# Shaping a nanobody against basic blue protein

The target is basic blue protein, a small copper-binding protein of flowering plants (Pentapetalae). The site is a patch of loops and an adjoining helix.

Target sequence: MARQAQGGCSASQATTVAATLLVLLFLRFHSTEATSTFTVGDTSGWTYNIQSWTNGKQFKAGDTLIFNYDASIHNVAVVDGNNYQSCRASPTSKSFSSGKDQIKLSKGRNYFICSIPGHCEAGLKLAVDAS

Starting nanobody (VHH): DVQLVESGGGLVQAGGSLRLSCAASGFTFSDYFMYWGRQAPGKGREWVSFISSNPGYTAYASSVKGRFTISRDNAKNTLYLQMNNLKPEDTALYYCAKGSSSGGAYPASWGQGTQVTVSS

Backbone model:
Amino acid sequence: MARQAQGGCSASQATTVAATLLVLLFLRFHSTEATSTFTVGDTSGWTYNIQSWTNGKQFKAGDTLIFNYDASIHNVAVVDGNNYQSCRASPTSKSFSSGKDQIKLSKGRNYFICSIPGHCEAGLKLAVDAS
Amino acid sequence: DVQLVESGGGLVQAGGSLRLSCAASGFTFSDYFMYWGRQAPGKGREWVSFISSNPGYTAYASSVKGRFTISRDNAKNTLYLQMNNLKPEDTALYYCAKGSSSGGAYPASWGQGTQVTVSS
């Protein structure tokens, strides 16, 4: 024990390795990939003929879209491509009506409509491709 | 009290035209989205057309698009539906409706309806 080569060095090295592993696990577990938040329609919000708002924007999986609207006149339904084309929400579609919905994008095509009669047909629909 | 009075229905031959009117009172007409709906015998009520309060936006059910035209005259508190190239399938009681709130989320207040009958 007077040499302390194994006890002192091993304890110091083990503490450093353990701390390094915890930091690496923390970084991996918490994901450091940056995500972006977009307000749909910017100051105009979730409204008719909204698709052109996507021009010049790039979306990634995990990004968040914020839908601002008067909840007494609109909603947000997450739909598939067929229902997007037909402007129909199914009973199983995820639907939001808070007036300020935060929806995370999945990888691939994401489709949103307002399911209030006539609104989707008037252009209150949005398709977003998230890479 | 909200009052919606539809008129202009009648019997018409297939391929013909009708213009429906809806006289509105009891609310600020220009603040509300307006709807036409219809109910055929033995069926539930379906939406036909919608027009925004500032009439920049219109929409139609796929079964009537290209044949029907919705319009409004905010100065006269009147909603219109021009129906062209009518088909027997268009036979129904036609209703106008006021949106459920200012800005119109759902058709909520309905008139008594006007009958449209299209003979083949």

Nothing here is measured at the bench: every structure and outcome is a computed prediction. Numbering runs sequentially along each chain and follows no antibody scheme.

At the start, binder Y35, W47, F50, A59 and Y106 cover the target's stretch from I116 to E121. Binder F33 and Y57 meet target Y48, and binder A105 meets target I73. Each design changes the binder and is compared with the parent, the best design so far.

## Around the target's P117 loop and Y48

Problem: Three changes come together: Y to N at position 35, S to M at 102 and A to F at 105. Y35 rests on target P117 and hydrogen-bonds to its backbone, S102 has no stable contact, and A105 meets target I73. What happens?

Solution: The design ranks worse and has no reliable placement. Losing the tyrosine's reach may matter, but no change is isolated.

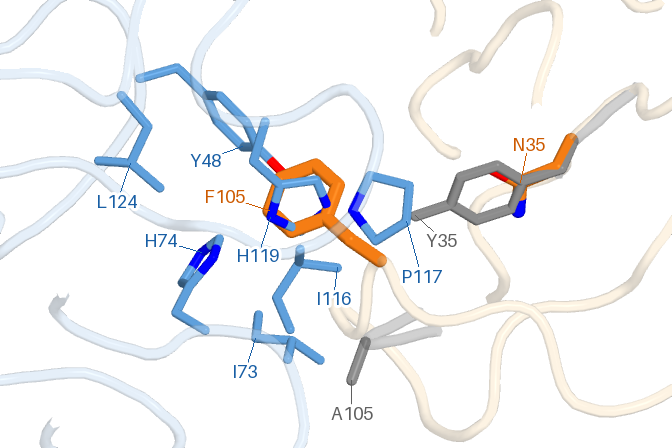
Y to N at 35 and A to F at 105 are overlaid on the parent's pose, with old side chains gray, new ones orange and target residues, including I73 and P117, blue. Each close-up shows one of several predicted models, with close polar atoms joined by dashes; the text counts only contacts that most of the models share.

Problem: Binder F50 lies against target G118 and H119, A59 meets target G118 and E121, and G103 grazes target I73. What follows from F to Q at position 50, A to Y at 59 and G to W at 103?

Solution: This also ranks worse than the parent. Its pose is uncertain, and either the lost aromatic packing or the added bulk could be responsible.

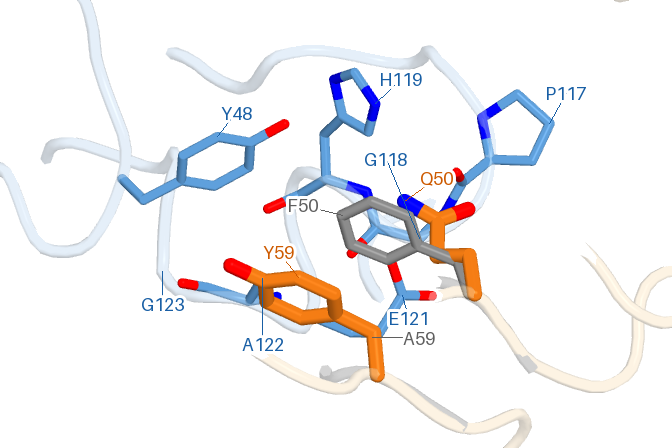
F to Q at 50 and A to Y at 59 are overlaid near target G118, H119 and E121.

Problem: Binder Y57, in CDR2, leans on target Y48. How does Y to M at position 57 fare?

Solution: It ranks better and becomes the parent. M57 keeps the contact, although binder Y35 loses its hydrogen bond to target P117. Flexible, nonpolar methionine may fit against the target's ring more easily than another rigid ring does.

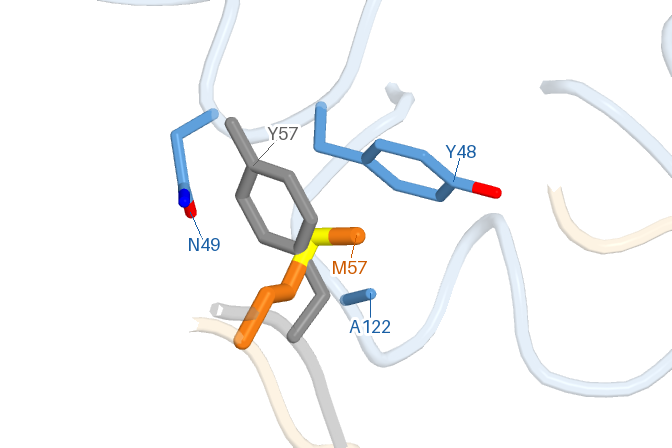
Y to M at 57 is shown beside target Y48, N49 and A122.

## CDR3 and the target's I73

Problem: A to G at position 105 removes the methyl group that contacts target I73. Does it matter?

Solution: The ranking is about level, so the parent stays. G105 makes a backbone hydrogen bond to target H119 while binder G104 loses its own, and binder Y106 leaves target P117. The gain and losses may cancel.

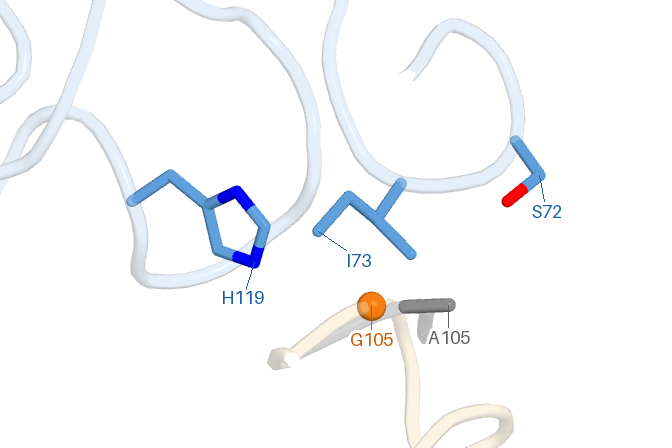
A to G at 105 appears with target S72, I73 and H119.

Problem: The parent's G104 hydrogen-bonds through its backbone to target H119. What does G to Q at position 104 do?

Solution: The design ranks far worse, with no dependable pose. In this version of the loop, the bond may require a backbone shape that favors glycine.

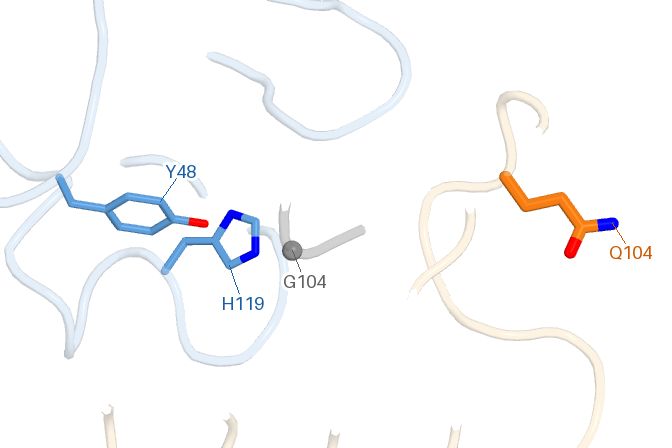
G to Q at 104 is overlaid near target Y48 and H119.

Problem: Consider D to S at position 31, A to G at 105 and Y to G at 106. D31 has no lasting contact, A105 meets target I73, and Y106 meets target P117. Which way does the ranking move?

Solution: It ranks better, and all three changes carry forward. S31 stays free, while the glycines only brush target I73, H119 and I116. Binder P107 now rests on target P117 and binder Y35 regains its hydrogen bond there, though binder F50 loses a contact with target Y48. A slimmer CDR3 may settle more easily, but no single change can be credited.

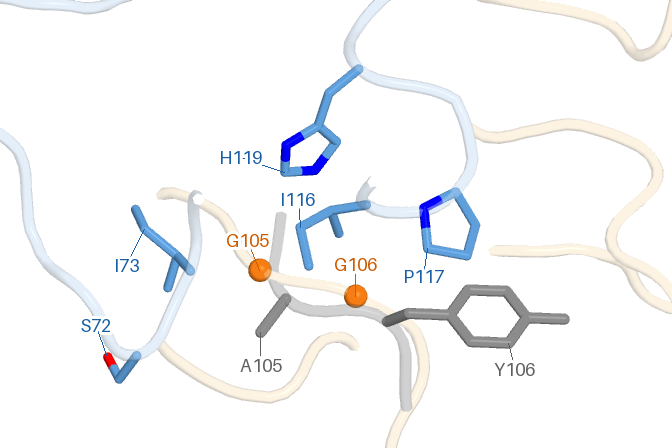
A to G at 105 and Y to G at 106 appear near target I73, I116 and P117.

Problem: Binder G104 now only skims target I73. What comes of G to K at position 104?

Solution: Ranking better, this becomes the parent. K104 lies against target I73, plausibly through its long hydrocarbon stem. Binder S101 gains packing and a hydrogen bond to the backbone of target S72, while Y35 again loses its bond. Glutamine ranks far worse in the earlier loop, so the surroundings may matter as much as the side chain.

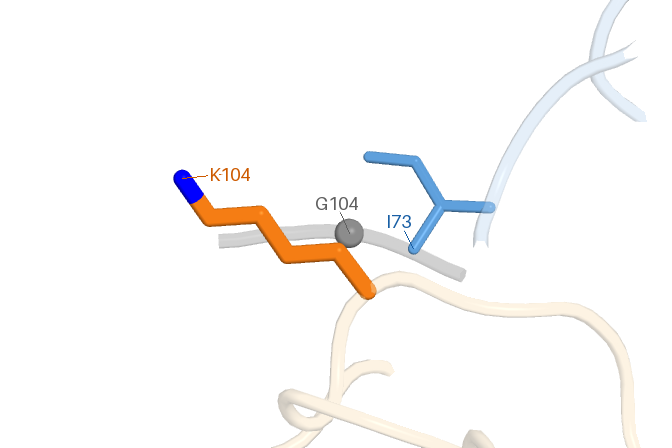
G to K at 104 is shown beside target I73.

## The flanks at the target's S72 and A122

Problem: Binder F33 grazes target Y48, A59 sits against target E121 and A122, and S101 bonds to target S72. How do F to Y at position 33, A to W at 59 and S to L at 101 fare together?

Solution: They rank far worse, and the placement is uncertain. Tryptophan may crowd the helix, and leucine lacks serine's hydroxyl, but the effects cannot be separated.

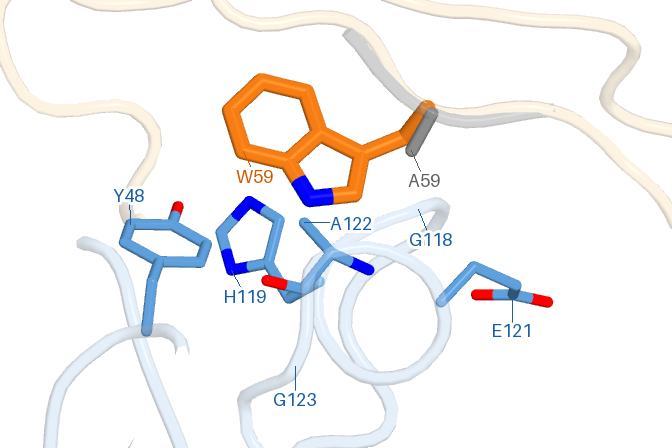
A to W at 59 is overlaid near target G118, E121 and A122.

Problem: Binder G103 makes no consistent target contact. What is the effect of G to R at position 103?

Solution: It ranks far worse, without a trustworthy pose. Contacts do not explain this; the loop may need glycine's backbone freedom.

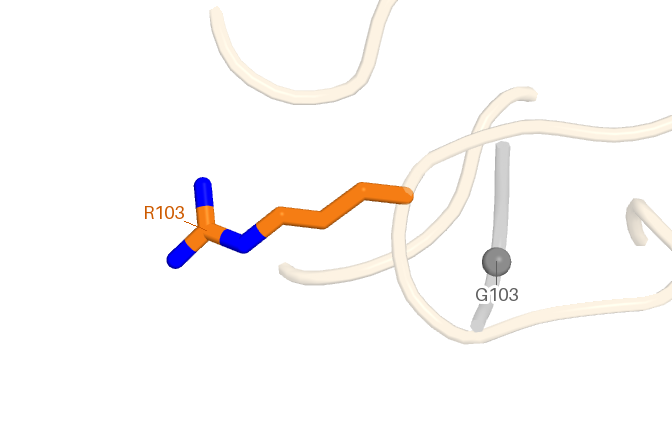
G to R at 103 is overlaid on the parent's pose, with no target residue close enough to draw.

Problem: Binder S101 touches target S72 and hydrogen-bonds to its backbone. What about S to M at position 101?

Solution: The result ranks far worse and cannot be placed reliably. Methionine is longer and has no hydroxyl, so it probably cannot reproduce that close polar contact.

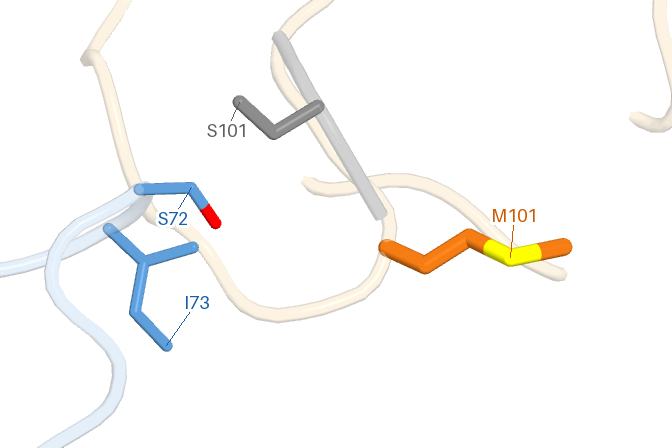
S to M at 101 is overlaid beside target S72 and I73.

Problem: Binder A59 adjoins target E121 and A122. How does A to K at position 59 compare?

Solution: Lysine ranks far worse, and no convincing pose emerges. Although it could in principle pair with the glutamate, the space against the helix seems to suit a small residue.

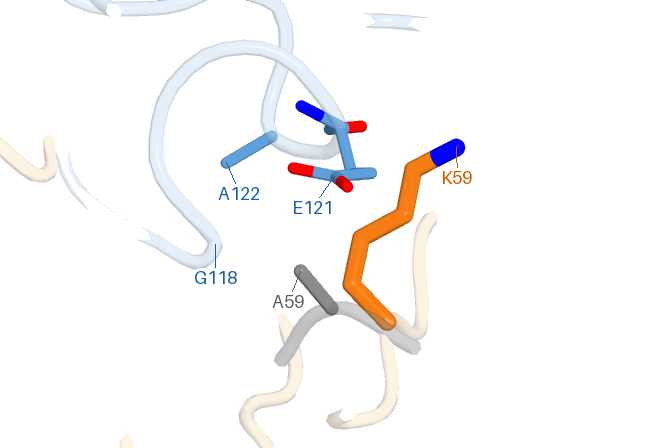
A to K at 59 appears with target G118, E121 and A122.

Problem: Binder M57 now contacts target Y48 and A122. What happens when M to Y at position 57 restores the starting residue?

Solution: The reversal ranks far worse and leaves the pose in doubt. This agrees with the earlier preference for methionine, and the present interface may accommodate a ring less well than the starting one.

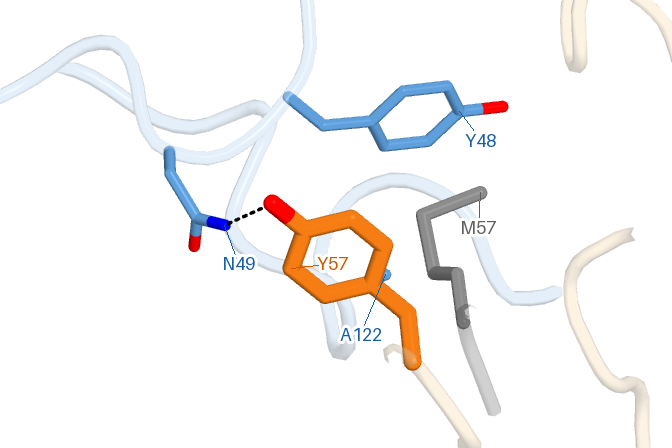
M to Y at 57 is shown near target Y48, N49 and A122.

Problem: Binder G105 lightly touches target S72 and I73. Where does G to N at position 105 rank?

Solution: Far worse than the parent, with no settled placement. Alanine and glycine rank alike in an earlier parent, so the position may accept only very small residues.

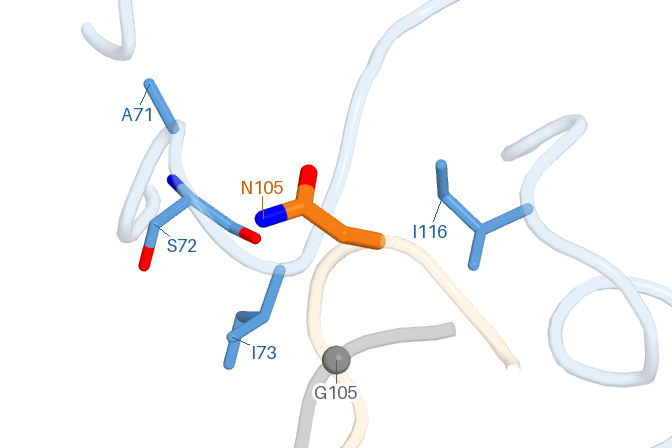
G to N at 105 is overlaid near target S72, I73 and I116.

Problem: S to R at position 101 replaces the serine bonded to target S72 with another hydrogen-bond donor. What results?

Solution: Arginine ranks far worse and yields no reliable pose. Taken with methionine, this suggests that short reach matters as well as polarity.

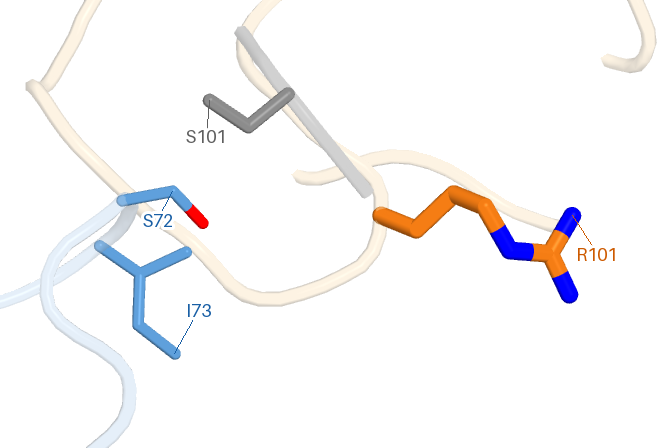
S to R at 101 is overlaid beside target S72 and I73.

Problem: Binder K104 rests against target I73. How does K to Y at position 104 fare?

Solution: This design ranks far worse, its position on the target unresolved. A rigid ring may not follow lysine's path, though the glutamine result warns that flexibility alone need not suffice.

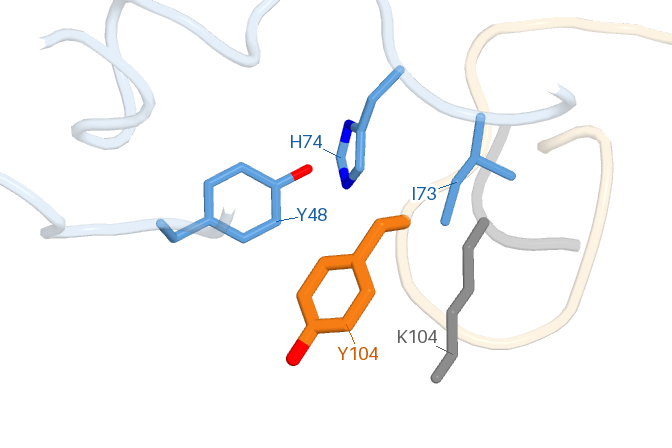
K to Y at 104 appears with target Y48, I73 and H74.

## CDR1 and the base of CDR3

Problem: Binder F33 brushes target Y48, and G99 has no regular contact. What do F to Y at position 33 and G to A at 99 bring?

Solution: The pair ranks better and is kept. Y33 still only brushes target Y48 and A99 stays free, but binder Y35 recovers its hydrogen bond to the backbone of target P117. Either change may help indirectly, perhaps by steadying the loops.

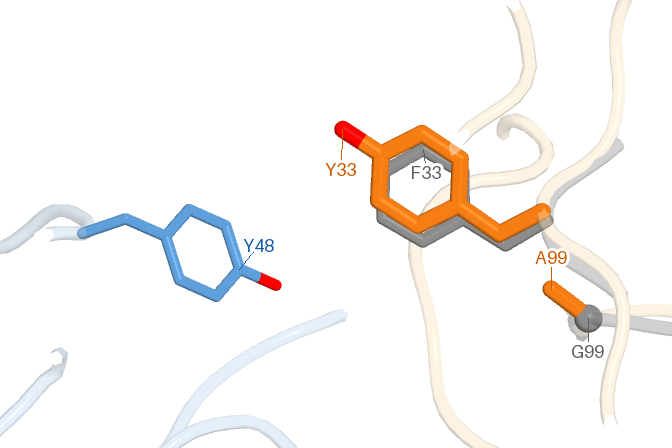
F to Y at 33 and G to A at 99 are shown with target Y48.

Problem: Binder Y35 hydrogen-bonds to target P117 and H119, S100 grazes target S72, and S101 bonds to that residue's backbone. What follows from Y to F at position 35, S to T at 100 and S to F at 101?

Solution: The combination ranks far worse, lacks a credible pose and is dropped. Removing the hydroxyls at 35 and 101 is a likely cause, though each change's share is unknown.

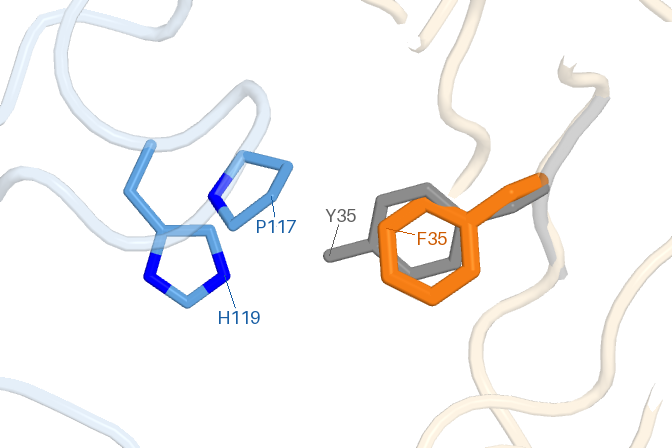
Y to F at 35 is overlaid beside target P117 and H119.

## The whole interface

The best design overall carries S31, Y33, M57, A99, K104, G105 and G106. It ranks far better than the start, and its predicted interface is moderately confident.

Final sequence: DVQLVESGGGLVQAGGSLRLSCAASGFTFSSYYMYWGRQAPGKGREWVSFISSNPGMTAYASSVKGRFTISRDNAKNTLYLQMNNLKPEDTALYYCAKASSSGKGGPASWGQGTQVTVSS

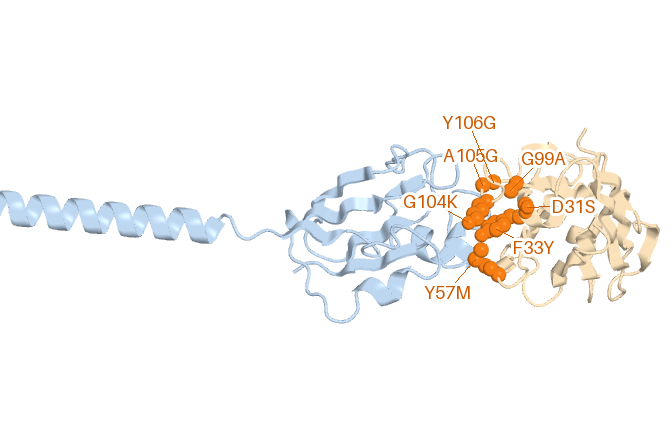
The final complex shows the target in pale blue and the binder in pale orange, with side chains that differ from the start as orange spheres.

The predictions favor an aromatic center, with binder Y35, W47 and F50 over the target's stretch from P117 to A122, and binder P107 also against target P117. Y35 offers both a ring for packing and a hydroxyl for hydrogen bonds. Support for this center comes mainly from modelled contacts, since none of these residues is changed alone.

Around it, the predictions favor flexible methionine at 57 against target Y48 and A122, small alanine at 59 beside the helix, short polar serine at 101 for the backbone of target S72, and lysine at 104 against target I73, flanked by glycines at 103, 105 and 106. They disfavor rings at 57 and 104, long side chains at 59, 101 and 103, and even asparagine's modest bulk at 105.